# Fitting a minibinder to a DUF6916 protein

The starting design is a 68-residue minibinder whose two helices lie across the strands of its target, a DUF6916 family protein from Terasakiella pusilla. All structures and binding effects here are computed, not measured.

Target sequence: MSEKLLVLEDFQDKVQHPFVLELDEETQITFTLTDCISTTVQEFPDRKRDPFHLIFTAPKTLRIPQGTYPLTHDTLGQNLLFLVPVGEKDDTIIYQVIFS

Starting binder: SDEFSFLSEEYLREALEDFDRYYEELREFVERRGLDEESESVLELYDNIKAAYRIYKEAYEERQEEEQ

The predicted pose of the binder on its target:
């Protein structure tokens, strides 16, 4: 597991990259990072990190419930991300990850 | 926006209904793995979950108001 504080810049060059969740030896879900979105909040001048959120998509046939999952990226490594299904488009489920 | 159904009302309702369970699941994971509850990464996860709840609750309530 990665122990570094994640920031928006860690993800900006990884849009359209795969992030993989391994459910078991035979089953994995590939999430595609589609967006990295900065959130502006004026009342947090001494935050350790500027808030942002990520949008992932994954196949509708492999929908998982809201929860914290270890997603692995080639260069960012494995990180625990709280994924929330927030919608769907075509044959995919849209998940959001919020970084406060 | 109509071109991006980013925060679907049905999905928001489901997310809000299950919220308490996610704290318990994270606590069990942290305990089972012997992780430090005060570590930056664990504290970040709890903060992110709280922020998500706030955002989804506000979005859901706005959707209810728009259904006039």
């Amino acid at each position: 597991m990665s122990e570094k504080l994640l920031v928006l810049e860690d993800f900006q060059d990884k849009v359209q990259h795969p992030f993989v969740l391994e459910l078991d030896e035979e089953t994995q879900i590939t999430f595609t990072l589609t967006d990295c979105i900065s959130t502006t909040v004026q009342e947090f001048p001494d935050r350790k990190r500027d808030p942002f959120h990520l949008i992932f998509t994954a196949p509708k046939t492999l929908r998982i419930p809201q929860g914290t999952y270890p997603l692995t990226h080639d260069t960012l490594g494995q990180n625990l991300l709280f994924l929330v299904p927030v919608g769907e488009k075509d044959d995919t489920i849209i998940y959001q990850v919020i970084f406060s | 926006s109509d071109e991006f159904s980013f925060l679907s009302e049905e999905y928001l309702r489901e997310a809000l209904e299950d919220f308490d369970r996610y704290y318990e699941e994270l606590r069990e994971f942290v305990e089972r793995r012997g992780l430090d509850e005060e570590s930056e990464s664990v504290l970040e996860l709890y903060d992110n979950i709280k922020a998500a709840y706030r955002i989804y609750k506000e979005a859901y309530e706005e959707r209810q108001e728009e259904e006039q």

The binder's opening loop pairs its backbone with target Val86. Helix 1 runs past target Arg63, Gln66 and Phe82, while helix 2 covers Leu80, Phe82, Val84 and Ile98. Each round tests substitutions in the running best, initially this design.

## The helices and the opening loop

Q: Say we engineer Tyr22Asn+Glu40Leu into the binder. Gain, loss, or no real change in binding?

A: A predicted gain, and both substitutions carry forward. Binder Asn22 keeps the tyrosine's contacts with target Gln66 and Phe82 but leaves Gly67. Binder position 40 trades a salt bridge to target Lys48 for greasy packing against Leu5. Neither can be credited alone.

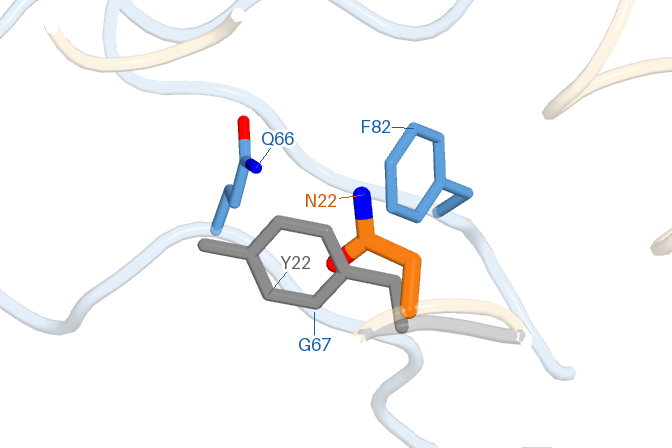
Tyr22Asn beside target Gln66, Gly67 and Phe82, with the old side chain gray, the new one orange and target residues blue. The close-ups each come from a single predicted structure, whose polar contacts are dashed; the text counts only contacts that most of the models share.

Q: Does Ala15Val compromise recognition of the target?

A: Yes, predicted recognition suffers badly. On helix 1, valine keeps the backbone hydrogen bond to target Gln66 and adds packing against Gln66 and Val84, while binder Tyr11 loses target Arg63. Valine branches right beside the backbone, which may sit awkwardly in this helix.

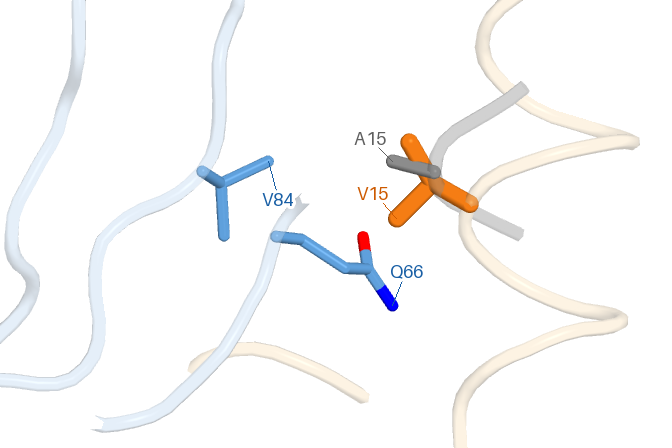
Ala15Val with target Gln66 and Val84.

Q: Does Glu3Ala bring about stronger binding than that of the running best?

A: No, predicted binding probably weakens. Glu3, in the binder's loop, rests against target Thr39 and hydrogen-bonds to Thr40. Alanine's methyl group cannot make such bonds and only grazes the target.

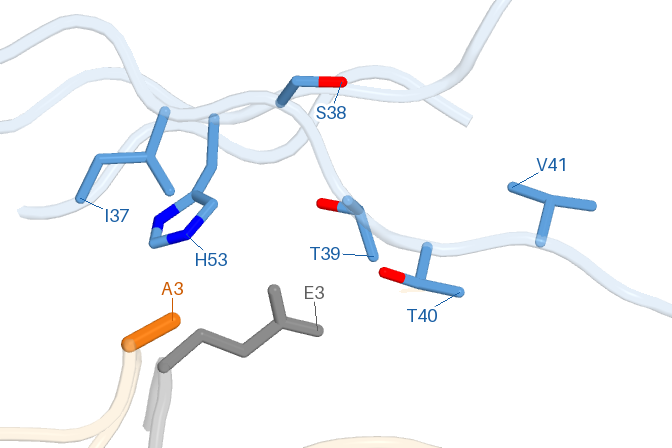
Glu3Ala near target Thr39, Thr40 and His53.

Q: Is the interaction likely to be reinforced by Ala15Leu?

A: Yes, it is predicted to strengthen, and Leu15 stays. Leucine retains the backbone bond to target Gln66 and reaches hydrophobic Val84, branching farther from the helix than valine does. The pose also shifts: binder Glu3 and Phe4 meet target Ile94 and Val86 respectively, while binder Tyr11 loses contacts. The benefit may therefore extend beyond the local fit.

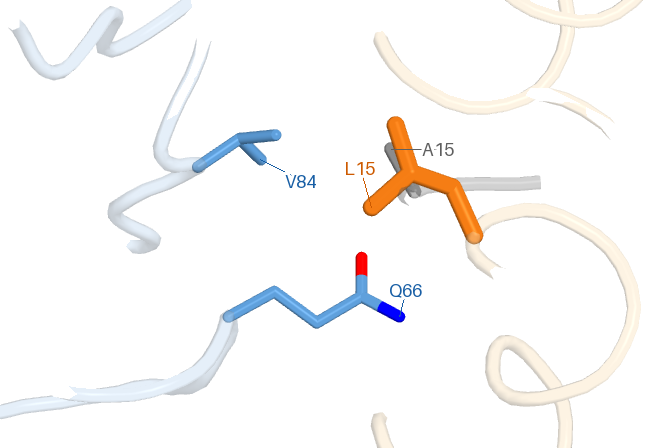
Ala15Leu with target Gln66 and Val84.

## The central face and its edges

Q: Does Phe19Glu reduce the binder's affinity?

A: Yes, predicted affinity falls sharply. Binder Phe19 packs from helix 1 against target Phe82, and with glutamate no reliable pose emerges. A charge is presumably costly against that nonpolar ring.

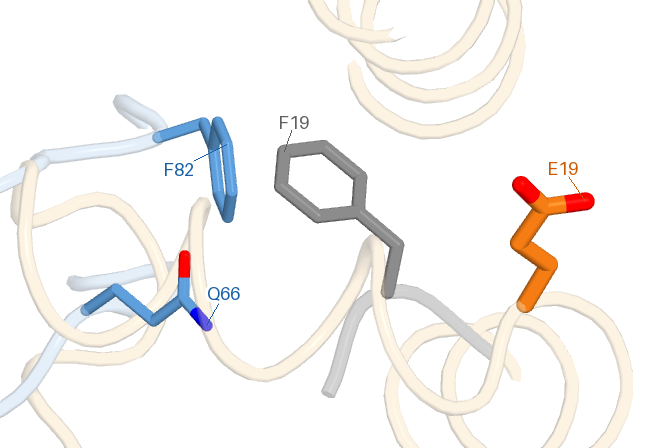
Phe19Glu overlaid on the earlier pose, with target Gln66 and Phe82.

Q: Suppose we introduce Tyr56Gly. Gain, loss, or no real change?

A: A large predicted loss, leaving the pose uncertain. On helix 2, Tyr56 covers target Val84, Val86 and Ile98 and hydrogen-bonds to Gln96. Glycine offers neither ring nor hydroxyl, and may loosen the helix too.

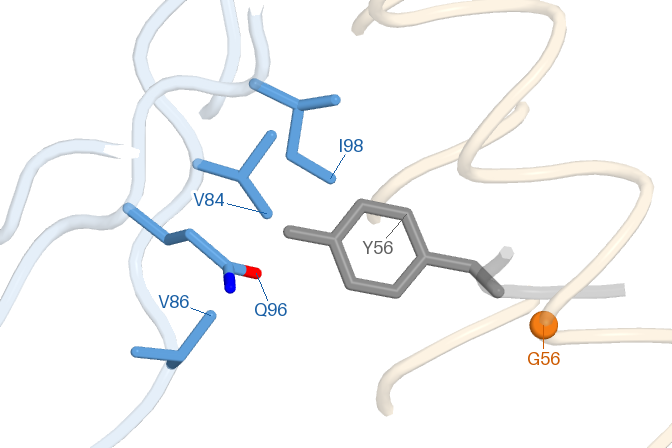
Tyr56Gly overlaid on the earlier pose, with target Val84, Val86, Gln96 and Ile98.

Q: Does Phe6Met+Leu15Thr compromise recognition?

A: Yes, severely, in the prediction. Binder Phe6 by now nestles against target Arg63, Pro85 through Glu88, and Ile93. Met6 merely brushes Val86, and the loop's backbone bonds to that residue vanish. Binder Thr15 packs against target Gln66 instead of Val84. This round alone cannot divide the blame.

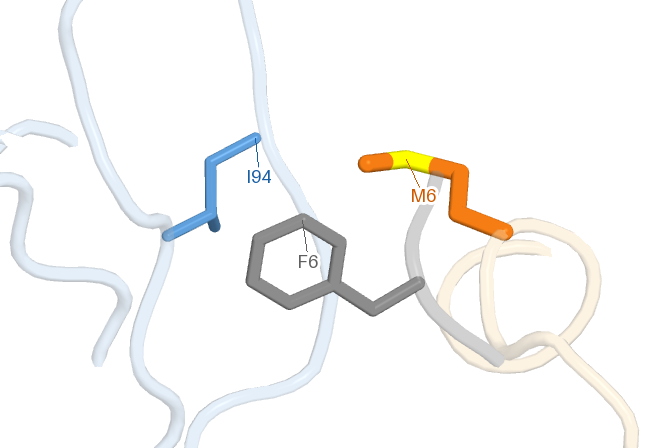
Phe6Met near target Ile94, with the old binder overlaid on the new pose.

Q: Does Asn48Phe give stronger binding than the running best?

A: No, modelled binding is far weaker, with no dependable pose. From helix 2, Asn48 hydrogen-bonds to target Arg49 and Ser100 while touching Ile98 and Phe99. A bulky ring cannot replace those bonds and may not fit.

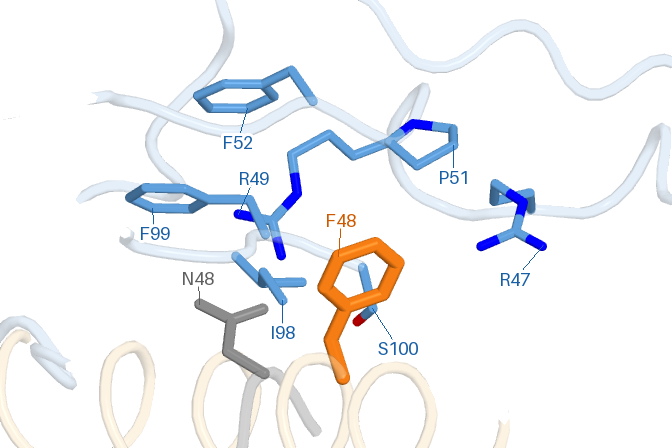
Asn48Phe overlaid on the earlier pose, with target Arg49, Ile98, Phe99 and Ser100.

Q: Is the interaction likely to be reinforced by Phe6Met alone?

A: No, it is predicted to stay about the same, and Phe6 remains. Methionine touches less of the target but preserves packing on Pro85, Val86 and Gly87, plus the backbone bond to Val86. That points to Leu15Thr, alone or in combination, behind the earlier loss. Threonine, like valine, branches beside the backbone.

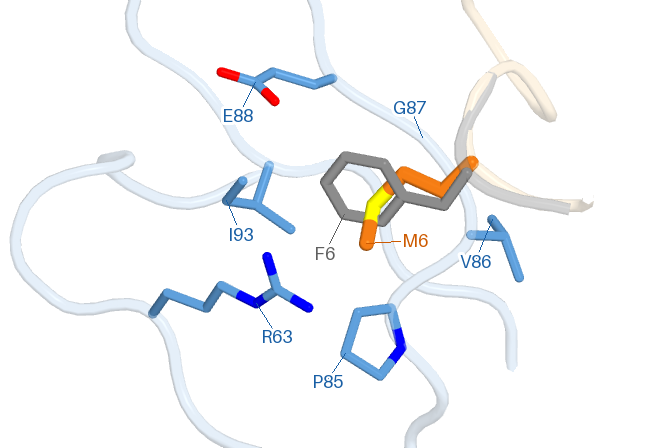
Phe6Met with target Arg63, Pro85 through Glu88, and Ile93.

Q: Does Glu3Lys+Phe4Tyr reduce affinity?

A: Yes, predicted affinity drops steeply. Lysine removes a like-charge pairing with target Asp35 but loses Ile94, and tyrosine leaves target Val86 to hydrogen-bond with Gln96. Binder Ser5 also loses its bonds to the backbone of target Val86 and Glu88. Dislodging the loop plausibly outweighs any electrostatic relief.

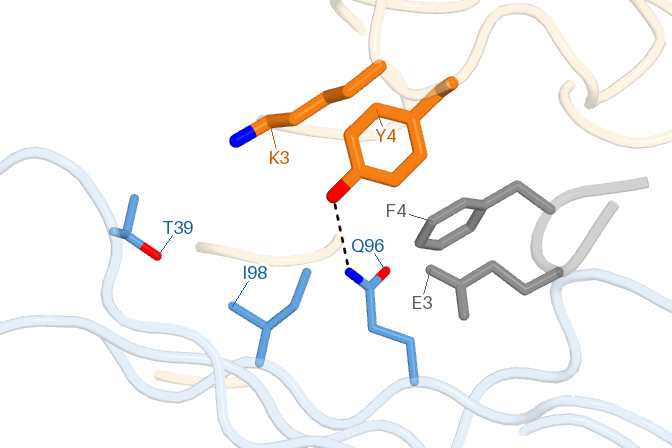
Glu3Lys+Phe4Tyr near target Thr39, Gln96 and Ile98, with the old binder overlaid on the new pose.

## Along helix 2

Q: Say we put in Ala52Trp. Gain, loss, or no real change?

A: A large predicted loss. Binder Ala52 sits against target Phe82 and Ile98. Tryptophan also reaches target Val84, but binder Tyr56 loses its contact there. The space seems to suit only a small side chain.

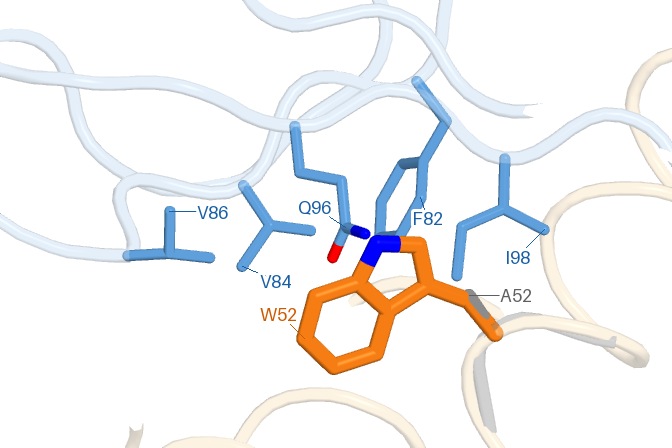
Ala52Trp among target Phe82, Val84 and Ile98.

Q: Does Arg54Phe compromise recognition?

A: No, predicted recognition improves, and Phe54 joins the running best. Neither side chain at this binder position touches the target consistently, so the contacts leave the gain unexplained.

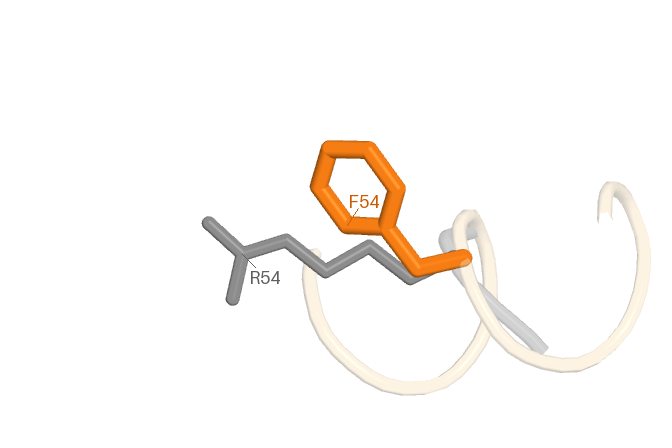
Arg54Phe, with no target residue close enough to draw.

Q: Does Ala52Phe bring stronger binding than the running best?

A: No, predicted binding is much weaker. Like tryptophan, phenylalanine adds target Val84 to alanine's contacts with Phe82 and Ile98, and binder Tyr56 again loses Val84. Even the smaller ring appears to crowd the interface.

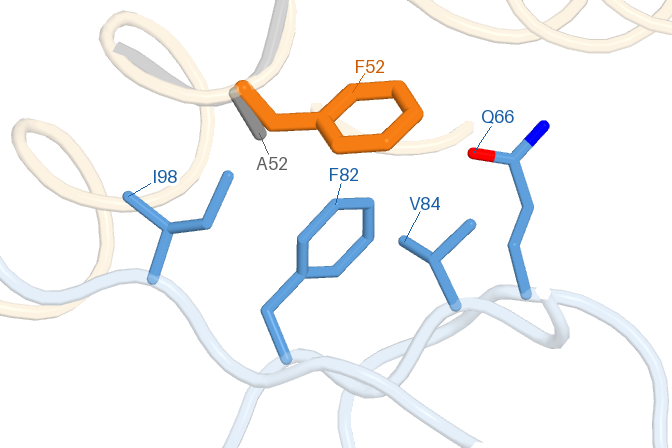
Ala52Phe among target Phe82, Val84 and Ile98.

## The rim and the neighboring strands

Q: Is the interaction likely to be reinforced by Glu25Arg+Leu40Tyr?

A: No, it is predicted to weaken. Binder Glu25, on helix 1, hydrogen-bonds to the backbone of target Thr68, whereas arginine only skims Gln66. Binder Tyr40 packs against target Lys4 and Leu5, where leucine makes only light contact. The lost bond may outweigh that packing, though the effects are not separated.

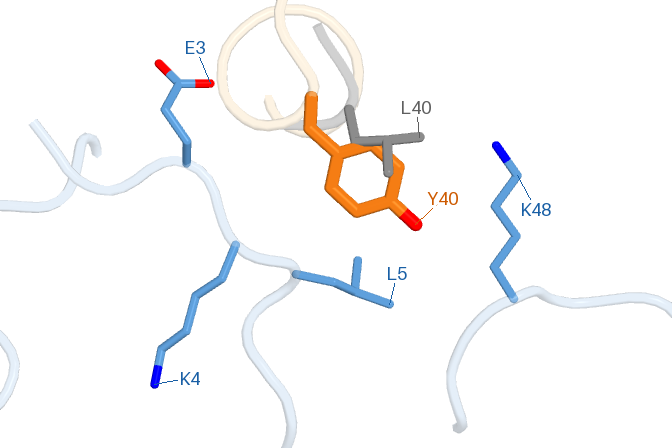
Leu40Tyr with target Glu3, Lys4, Leu5 and Lys48.

Q: Does Glu44Gln reduce affinity?

A: No, it raises predicted affinity and is kept. This helix 2 position gives up a salt bridge to target Arg49, and binder Asn48 loses its bond there too. Glutamine holds on to target Leu5, adds Leu6 and Phe99, and hydrogen-bonds to the Leu6 backbone. A neutral amide, which can donate as well as accept hydrogen bonds, likely suits these greasy surroundings better.

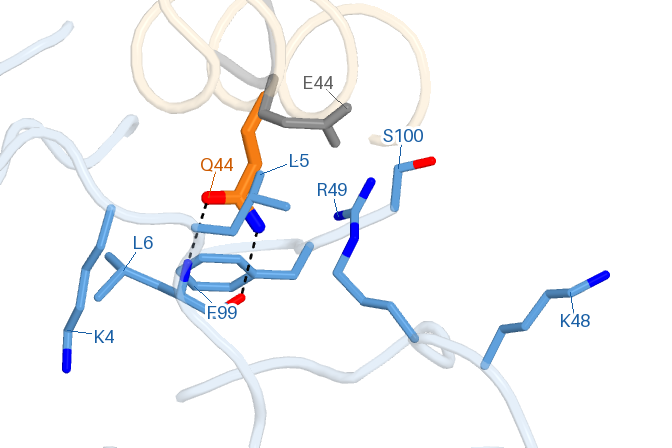
Glu44Gln with target Leu5, Leu6, Arg49 and Phe99.

Q: Say we try Asn48Gln. Gain, loss, or no real change?

A: A predicted loss. The longer amide bonds to the backbone of target Leu80 and Phe82 instead of Ser100, and leaves Ile98. Binder Asn22 and Glu25 lose their bonds to target Gln66 and Thr68 respectively, suggesting that the extra length disturbs the seating of helix 1.

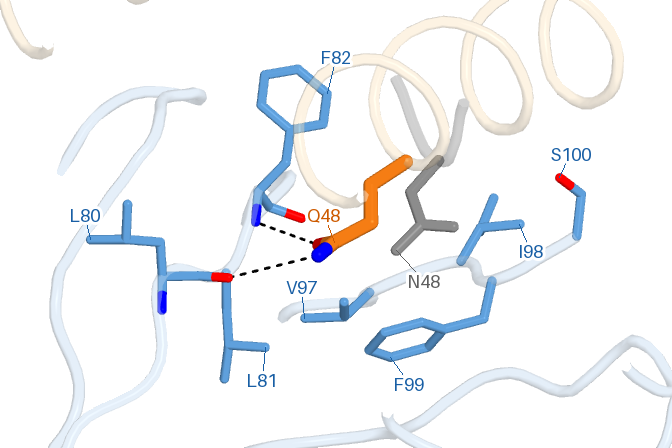
Asn48Gln with target Leu80, Phe82, Phe99 and Ser100.

Q: Does Ser41Ala+Asn48Gln compromise recognition?

A: Yes, predicted recognition declines. Binder Ser41 rests against target Glu3, while alanine hardly reaches Ser2. Binder Gln48 again switches to the backbone of target Leu80 and Phe82. Since Asn48Gln loses ground alone, Ser41Ala need not be responsible, but it offers no rescue.

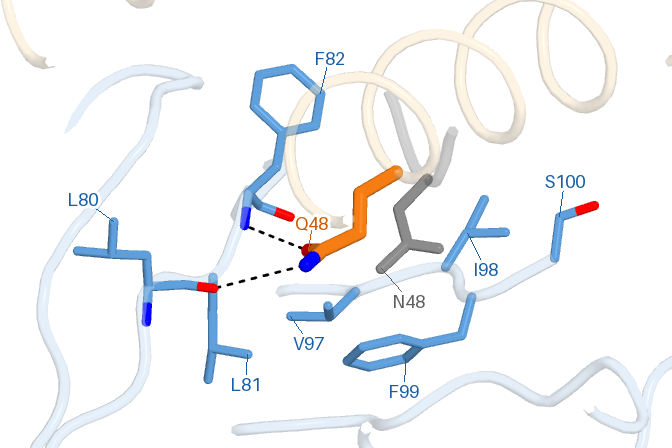
Asn48Gln in the double variant, with target Leu80, Phe82, Phe99 and Ser100.

Q: With Gln44 in place, does Ala52Phe bring stronger binding than the running best?

A: No, predicted binding again weakens greatly. The ring adds target Val84 to Phe82 and Ile98, while binder Asp2, Glu25 and Phe29 lose target Lys89, Thr68 and Met1 respectively. Bulk here may be wedging the partners apart.

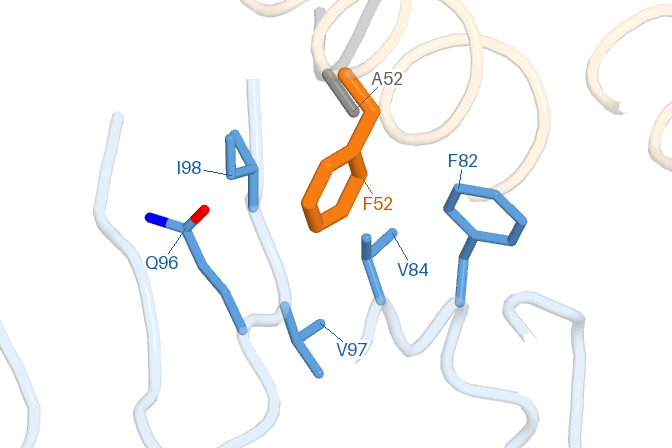
Ala52Phe with target Phe82, Val84, Gln96 and Ile98.

Q: Is the interaction likely to be reinforced by Asp18Asn?

A: No, the prediction is essentially unchanged, and Asp18 stays. Neither side chain makes lasting target contact from this spot on helix 1, so its charge seems to matter little.

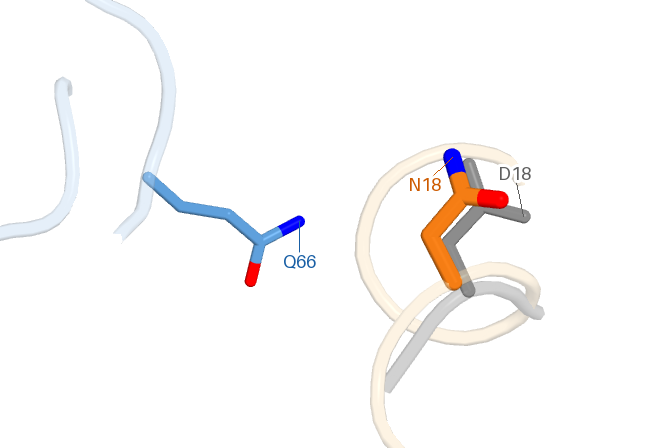
Asp18Asn near target Gln66.

## What this target wants

The best design carries Ala15Leu+Tyr22Asn+Glu40Leu+Glu44Gln+Arg54Phe. It has a confidently modelled interface and is predicted to bind far better than the start.

Final binder: SDEFSFLSEEYLRELLEDFDRNYEELREFVERRGLDEESLSVLQLYDNIKAAYFIYKEAYEERQEEEQ

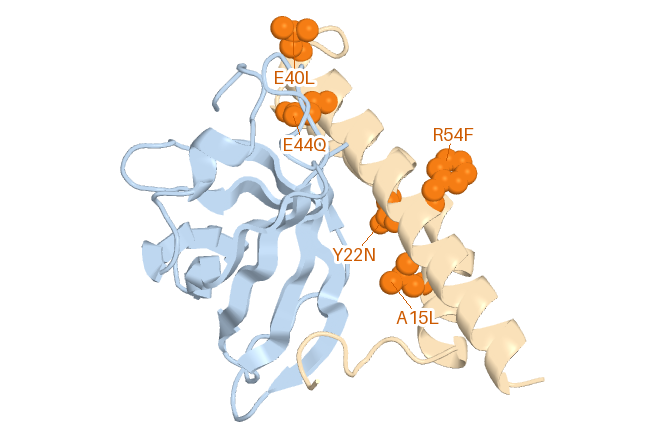
The final complex, target pale blue and binder pale orange, with side chains that differ from the start as orange spheres.

The predictions favor hydrophobic cover over target Phe82, Val84, Val86 and Ile98, supplied by aromatic binder Phe19 and Tyr56 with a small Ala52 nearby. Binder position 15 does best with leucine, and position 6 accepts phenylalanine or methionine while the loop stays paired with target Val86.

At the rim, they favor neutral amides of the right reach: binder Gln44 for the backbone of target Leu6, and binder Asn48 for that of target Ser100. Asn22 and Leu40 help as a pair, and Phe54 helps without an evident contact.

They argue against valine and probably threonine at binder position 15, an acid at 19, glycine at 56, larger side chains at 48 and rings at 52. Extra contacts count for little here when they unseat the ones already in place.